Substitutions in a minibinder against a DUF3168 domain-containing protein

The target was a DUF3168 domain-containing protein from a Sphingomonadales bacterium, possibly a single domain of it.

Target sequence: MMDLQAAFRARLVANTTINSLTGGRVAWGGRPQGTALPAIVLTKAAPGQDWTHGGTDGLIRPWVQFDIWSATYPSGAAIAVAVQSEMQRLTDVTAGGWVFKAPGELVGDQWPGPEDLPGGGTAYRVIQDYRFWAQPA

Starting binder sequence: EIEVDGMILYIIKADDGNIIVIIQDKTKKKNNFSGILYETEDGKVKSMRVYKLNGIKDRKEAEPLAKKAIKKIKEVIKKKFKIEFN

Computed backbone of the complex, before any changes:
């Protein structure tokens, strides 16, 4: 069984539209310097949240922030559409030994202004937060 | 990038054949965005869904934007990508 973070990433890259638009660049943690755009950075939205499971039911409710980085505003918006489509599916999704219960709930939506990159150029961010239920398959 | 009646349309085709349209309403002080996902198969649109974007707090604004632009969107998609609408 994959851990929850790896399983969730696997779910996202299995979506062909997300994978196409991001080039498979979906990762937990920080955005590595020099990483190609566009990309999605996933983080725990609430500090101190523990996603371990200890029982046969193992039901947990993650809160995940999608930090969508892109070279243009429309590119980031398109990725946000694809993410929302995937997260708001009406059927449960199984990936990496986890069942992700349908549907996910969009609970945060922020569109900060463009940011200068350390190596030059400008990046745009679209930030969306989702809450969803998940349990071991 | 296409400009129609105070809106800017961005049409993006993904490698899986699906098409995403981003609609920006230029008539508002705040940028309001709507998205449309067209799922396609064998050169035909199989489904369409409208999405609210960019912190739109009035959900009713997203659908009117899409309706206002839909005729032009279909025209462009048919011509540029050779895709049929049912």
């Amino acid at each position: 069984m994959m851990d929850l973070q790896a399983a969730f990433r696997a779910r996202l890259v299995a979506n062909t539209t997300i994978n196409s638009l991001t080039g498979g660049r979906v990762a937990w943690g920080g955005r590595p310097q020099g990483t190609a755009l566009p990309a999605i950075v996933l983080t725990k939205a609430a500090p101190g949240q523990d996603w371990t499971h200890g029982g046969t039911d193992g039901l947990i409710r993650p809160w995940v922030q999608f930090d969508i980085w892109s070279a243009t505003y429309p590119s980031g918006a398109a990725i946000a559409v694809a993410v929302q489509s995937e997260m708001q599916r009406l059927t449960d999704v199984t990936a990496g030994g986890w069942v992700f219960k349908a549907p996910g709930e969009l609970v945060g939506d922020q569109w900060p202004g463009p940011e200068d990159l350390p190596g030059g150029g400008t990046a745009y961010r679209v930030i969306q937060d989702y809450r969803f239920w998940a349990q071991p398959a | 990038e296409i400009e129609v009646d105070g809106m800017i349309l961005y049409i993006i085709k993904a490698d899986d054949g699906n098409i995403i349209v981003i609609i920006q309403d230029k008539t508002k002080k705040k940028n309001n965005f709507s998205g449309i996902l067209y799922e396609t198969e064998d050169g035909k649109v199989k489904s369409m869904r409208v999405y609210k974007l960019n912190g739109i707090k009035d959900r009713k604004e997203a659908e009117p934007l899409a309706k206002k632009a839909i005729k032009k969107i279909k025209e462009v998609i048919k011509k540029k990508f050779k895709i049929e609408f049912n």

Nothing here comes from a binding measurement; all structures and effects are predicted.

The first candidate combined D15L and G35L, and ranked far worse than the starting design. The binder's loop residue Asp15 had hydrogen-bonded to target Ser20 through both backbone and side chain, while Gly35, on the fourth strand, had only grazed target Val81. The candidate could not be placed reliably on the target. Leucine may have cost a polar contact at one site or crowded the other, and the starting design remained the current lead.

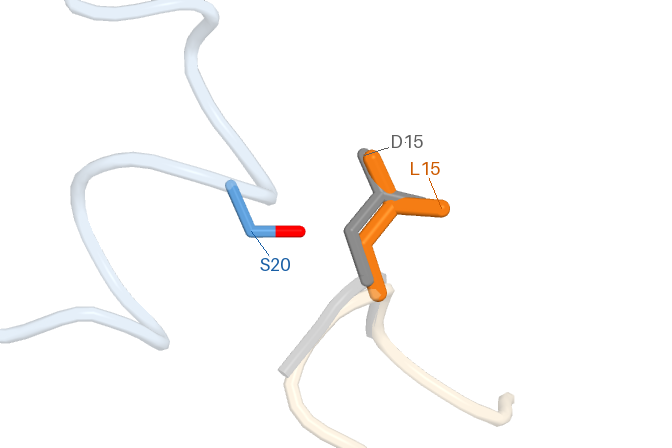
D15L is shown near target Ser20, with the old side chain in gray, the new one in orange and the target in blue. Each close-up shows one of several predicted models, with close polar atoms joined by dashes; some don't hold up in repeat predictions, and the text doesn't count them.

N54K, on the binder's fifth strand, was predicted to improve binding. Lysine lay against target Trp111 just as asparagine had, while binder Phe33 lost contact with target Tyr73. A long, positively charged side chain can suit an aromatic ring, although the contacts did not show the source of the gain. This candidate became the current lead.

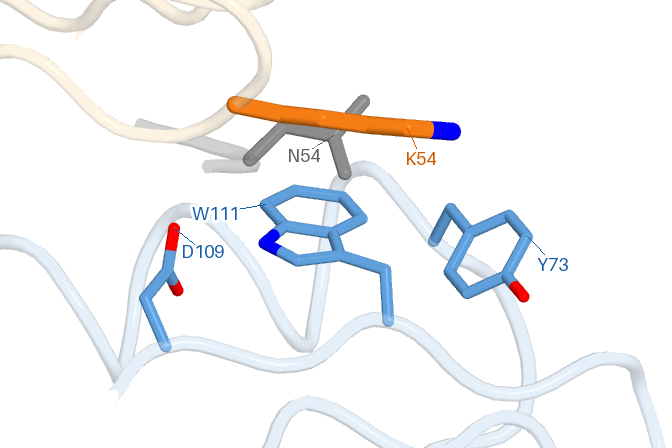
N54K is shown with target Tyr73, Asp109 and Trp111.

Together, L37M and L53M were predicted to be highly damaging. On the binder's fourth strand, Leu37 had brushed target Val81 and Ser85, whereas methionine rested on target Thr17. On the fifth, Met53 kept leucine's contact with target Val81 and added Trp111, and binder Phe33 regained target Tyr73. These added contacts did not explain the decline, and neither substitution was kept.

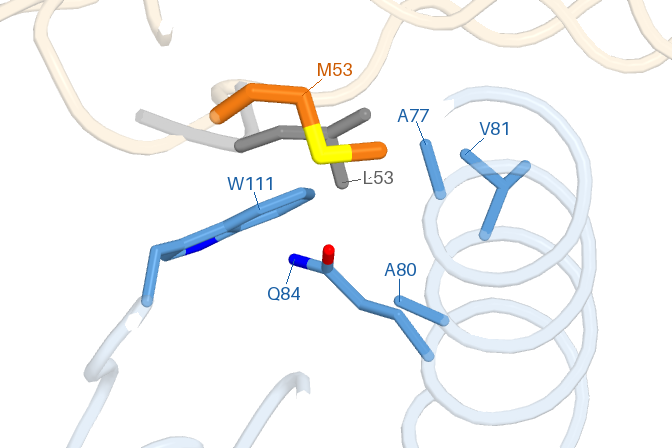
L53M is shown with target Ala77, Ala80, Val81, Gln84 and Trp111.

The candidate with I22M and K54M ranked far worse than the current lead. Ile22, on the binder's third strand, had covered Ala77 and Ala78 of a target helix, and methionine extended this to Pro74. Met54 touched target Tyr73 as well as Trp111, and binder Arg49 gained a hydrogen bond to the backbone of target Gln88. Losing isoleucine's strand-favoring branch or lysine's charge may have outweighed these additions. The pair was dropped.

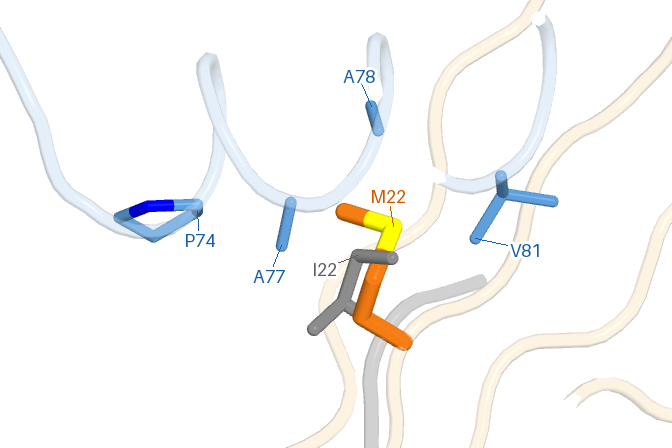
I22M is shown with target Pro74, Ala77, Ala78 and Val81.

Pairing I22T with L53F was predicted to impair binding severely. The smaller, more polar Thr22 held target Ala77 but lost Ala78, while Phe53 spread from target Val81 to Ala80 and Trp111. Binder Lys54 lost target Trp111, although binder Asn31 gained it, Phe33 met target Ala77, and Arg49 bonded to the target's Gln88 backbone. Poorer coverage of the alanines or rearrangement around the new ring could have been responsible. Neither substitution was carried forward.

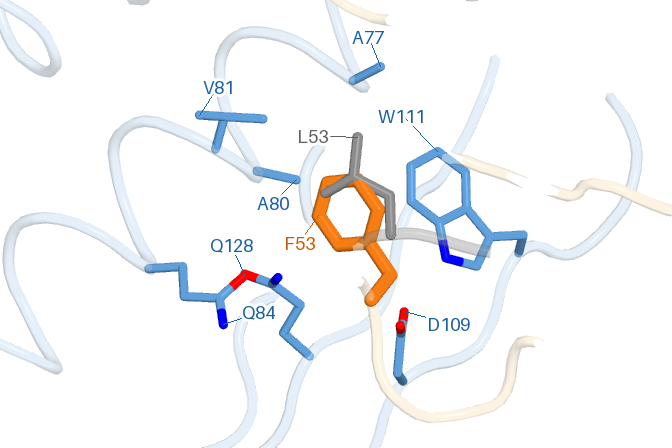
L53F is shown with target Ala77, Ala80, Val81, Gln84, Asp109, Trp111 and Gln128.

Y10D and I12Y, both on the binder's second strand, were predicted to be advantageous together. Asp10 preserved the old tyrosine's contact with target Pro74. Ile12 had only skimmed target Leu21, Pro74 and Ala78, but Tyr12 settled against Pro74, Ser75 and Ala78 and hydrogen-bonded to the Ser75 backbone. Binder Ala14 also gained target Thr17, Ile20 gained target Ala82, and Asp15 added hydrogen bonding to target Ser20. A ring with a polar tip plausibly filled this site better, though neither substitution was tested alone. Both entered the current lead.

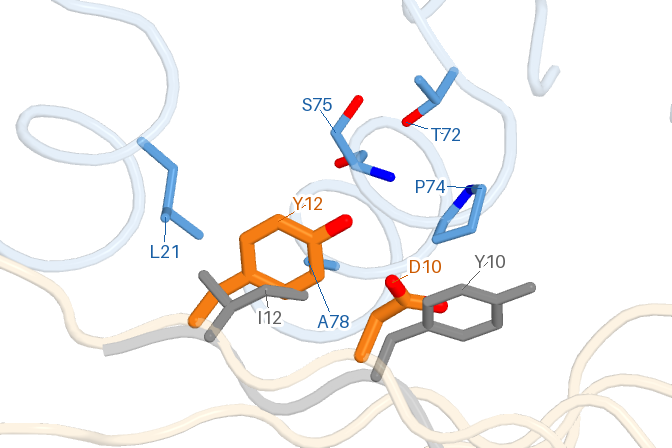
I12Y and Y10D are shown with target Leu21, Thr72, Pro74, Ser75 and Ala78.

With F81Y, the ranking was essentially unchanged. This position in the binder's helix made no lasting contact with the target as either phenylalanine or tyrosine, so the added hydroxyl had no evident partner there. The current lead kept Phe81.

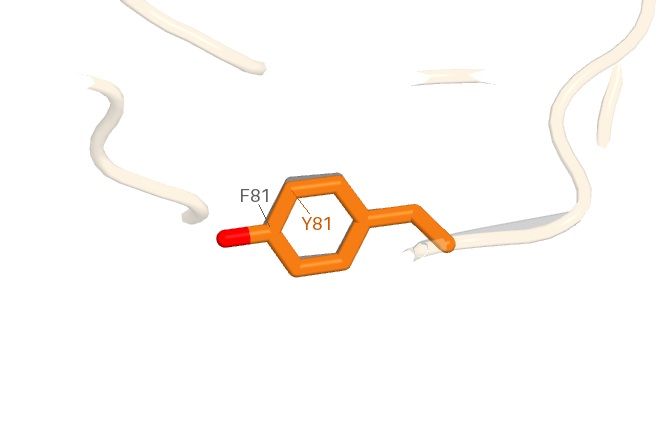
F81Y is shown, with no target residue close enough to be drawn.

A candidate carrying D16I and E39S ranked far worse. The binder's loop residue Asp16 had nestled against target Thr16 and Thr17, hydrogen-bonding to both and to the Thr17 backbone. Isoleucine, whose side chain cannot form such bonds, kept only a faint contact with Thr16. On the binder's fourth strand, Ser39 lost glutamate's marginal contact with target Ser85, while Leu37 gained target Val81. The broken polar network seemed the likelier cause, and both substitutions were discarded.

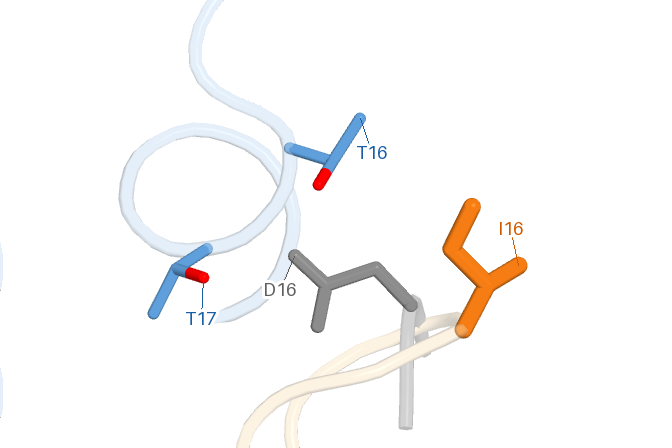
D16I is shown with target Thr16 and Thr17.

F33V with Y51I was predicted to be tolerated, ranking about level with the current lead. Valine on the binder's fourth strand still met target Tyr73 and Trp111. Isoleucine on the fifth still covered target Val81, Gln84 and Ser85, but lacked tyrosine's hydrogen bond to Ser85. New contacts from binder Gln24 to target Tyr73, and from binder Leu53 to target Ala77 and Ala80, may have compensated for the smaller side chains. The pair was not adopted.

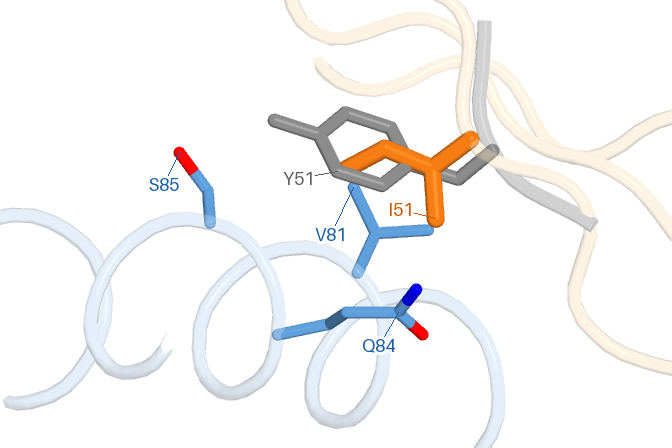
Y51I is shown with target Val81, Gln84 and Ser85.

On its own, F33L made no appreciable difference to predicted binding. Leucine stayed against target Trp111 but gave up phenylalanine's contact with Tyr73. Like the valine before it, this suggested that a nonpolar side chain could serve here without being aromatic. Phe33 stayed in the current lead.

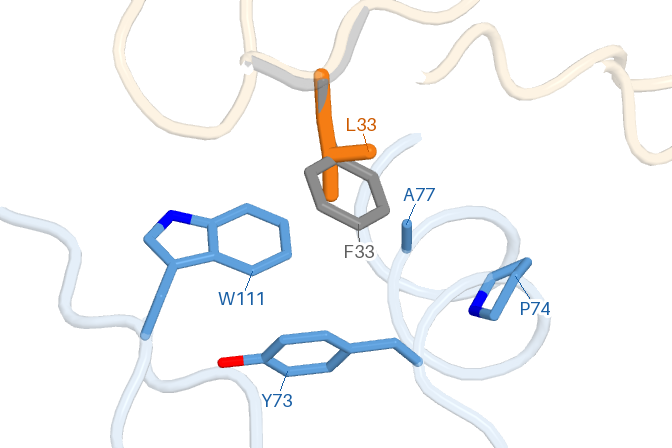
F33L is shown with target Tyr73, Pro74, Ala77 and Trp111.

D15N was also predicted to be tolerated, with no clear gain or loss. Asparagine reproduced aspartate's close fit against target Ser20, including the backbone and side-chain hydrogen bonds. This binder loop position therefore seemed not to need a negative charge. The current lead retained Asp15.

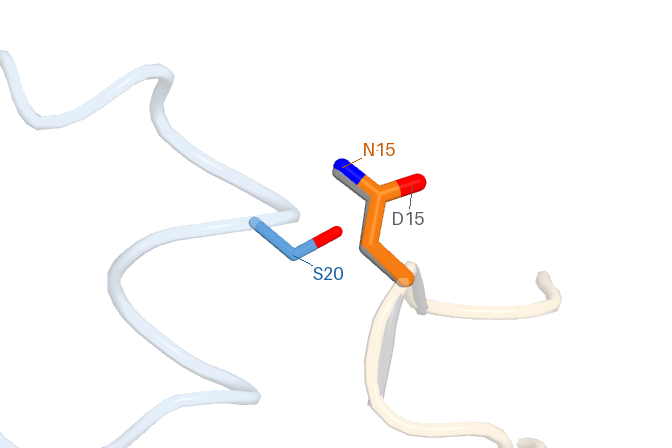
D15N is shown with target Ser20.

The combination of D10I and I20W was predicted to be severely damaging. Binder Asp10 had touched target Pro74, and Ile20, on the third strand, had sat against target Ala78, Val81 and Ala82. No dependable binding arrangement emerged for the candidate, so its new contacts could not be read. Tryptophan's bulk was a plausible cause, and the pair was rejected.

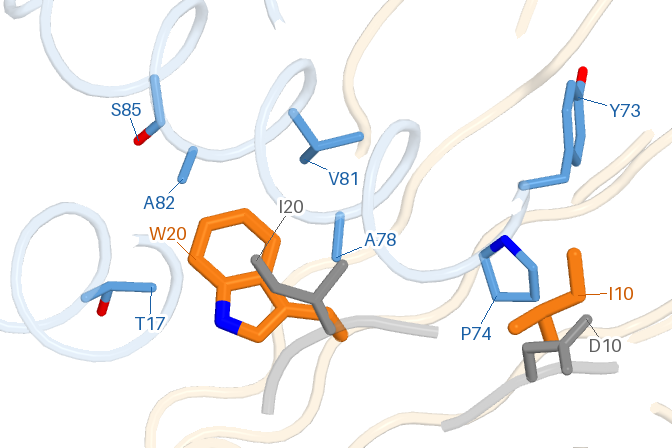
I20W and D10I are shown with target Thr17, Tyr73, Pro74, Ala78, Val81, Ala82 and Ser85.

I20W alone ranked far worse than the current lead. Isoleucine's fit against target Ala78, Val81 and Ala82 again gave way to an uncertain placement of the binder. This substitution was thus sufficient for a large predicted loss, probably because an indole ring could not fit between strand and helix. The effect of D10I remained unresolved, and Ile20 was kept.

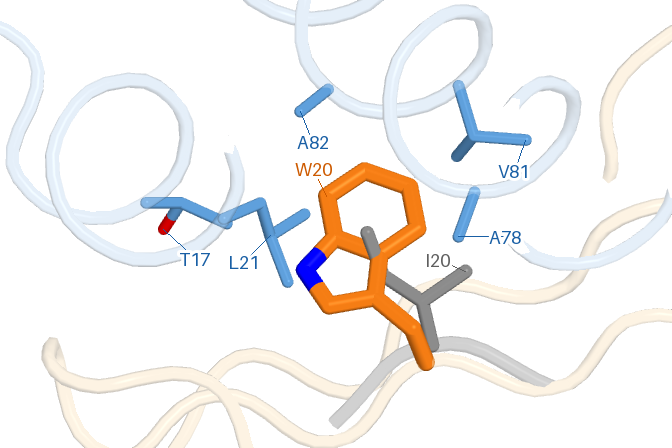
I20W is laid onto the earlier design's pose, with target Thr17, Leu21, Ala78, Val81 and Ala82.

When F81Y was joined by F85A, the candidate ranked better. Neither the helix position 81 nor the loop position 85 of the binder made steady contact with the target, before or after. Since F81Y alone had been neutral, the gain seemed to depend on F85A or on the pairing. The contacts offered no explanation, though an effect on the binder's own fold was possible. Both substitutions passed into the current lead.

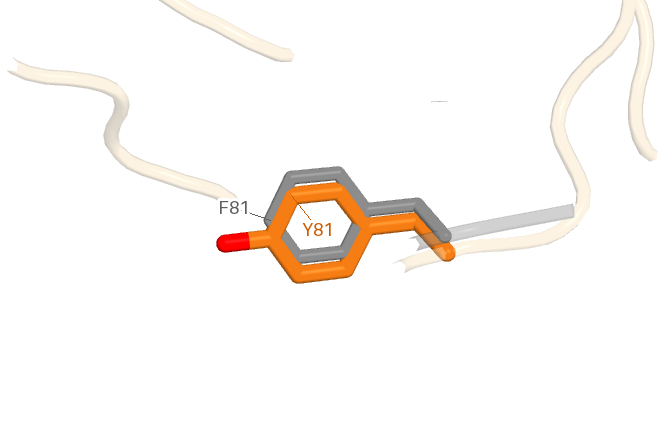
F81Y is shown, with no target residue near enough to appear.

Q24E with S34A left predicted binding about the same. Gln24, on the binder's third strand, had just reached target Pro74, and glutamate made no lasting contact. Position 34, on the fourth strand, had no steady target partner as serine or alanine. Binder Phe33 lost target Trp111 without an evident penalty. Both substituted sites appeared peripheral, and the current lead was unchanged.

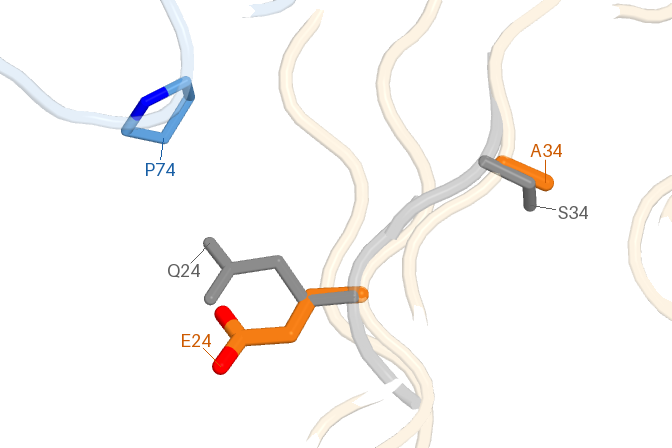
Q24E and S34A are shown with target Pro74.

Y51K was predicted to impair binding. Lysine still lay along target Val81, Gln84 and Ser85, but the binder tyrosine's hydrogen bond to Ser85 was gone. Isoleucine had lost the same bond in a tolerated pair, so a flexible, charged side chain beside the nonpolar Val81 may have been the greater problem. Tyr51 was retained.

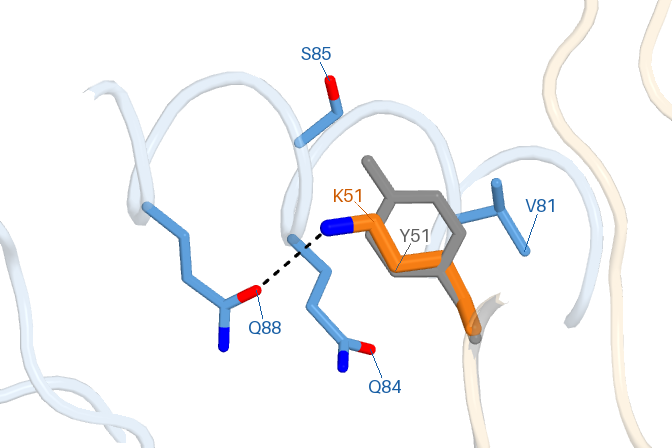
Y51K is shown with target Val81, Gln84, Ser85 and Gln88.

The best design overall carried Y10D, I12Y, N54K, F81Y and F85A. It ranked far better than the starting design, and its interface was predicted with confidence.

Final binder sequence: EIEVDGMILDIYKADDGNIIVIIQDKTKKKNNFSGILYETEDGKVKSMRVYKLKGIKDRKEAEPLAKKAIKKIKEVIKKKYKIEAN

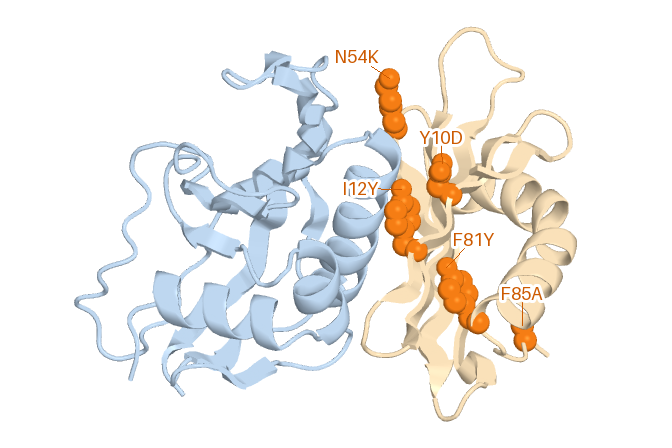
The whole final complex is shown with the target in pale blue, the binder in pale orange and the side chains that differ from the start as orange spheres.

The predictions favored a binder sheet lying closely against the target helix from Tyr73 to Ser85. Isoleucines at binder positions 20 and 22 and leucine at 53 covered its alanine- and valine-rich face. Tryptophan at 20 was strongly disfavored, and candidates with methionine or threonine at 22, or methionine or phenylalanine at 53, all ranked far worse, though always with a second substitution. Tyr12, introduced with Asp10, was favored beside target Pro74, Ser75 and Ala78. At binder position 51, tyrosine or possibly isoleucine suited target Val81, Gln84 and Ser85, whereas lysine did not.

At the edges, the predictions favored short hydrogen-bonding side chains facing target Thr16, Thr17 and Ser20: aspartate or asparagine at binder position 15 and aspartate at 16, with Asn18 also bonding to target Thr17. Pairs that put a nonpolar residue at 15 or 16 fared badly. Beside target Trp111, lysine was preferred to asparagine at binder position 54, and position 33 accepted nonpolar residues of several sizes. Additional contacts were no guarantee of a better ranking, and one predicted gain came from binder positions 81 and 85, away from the interface.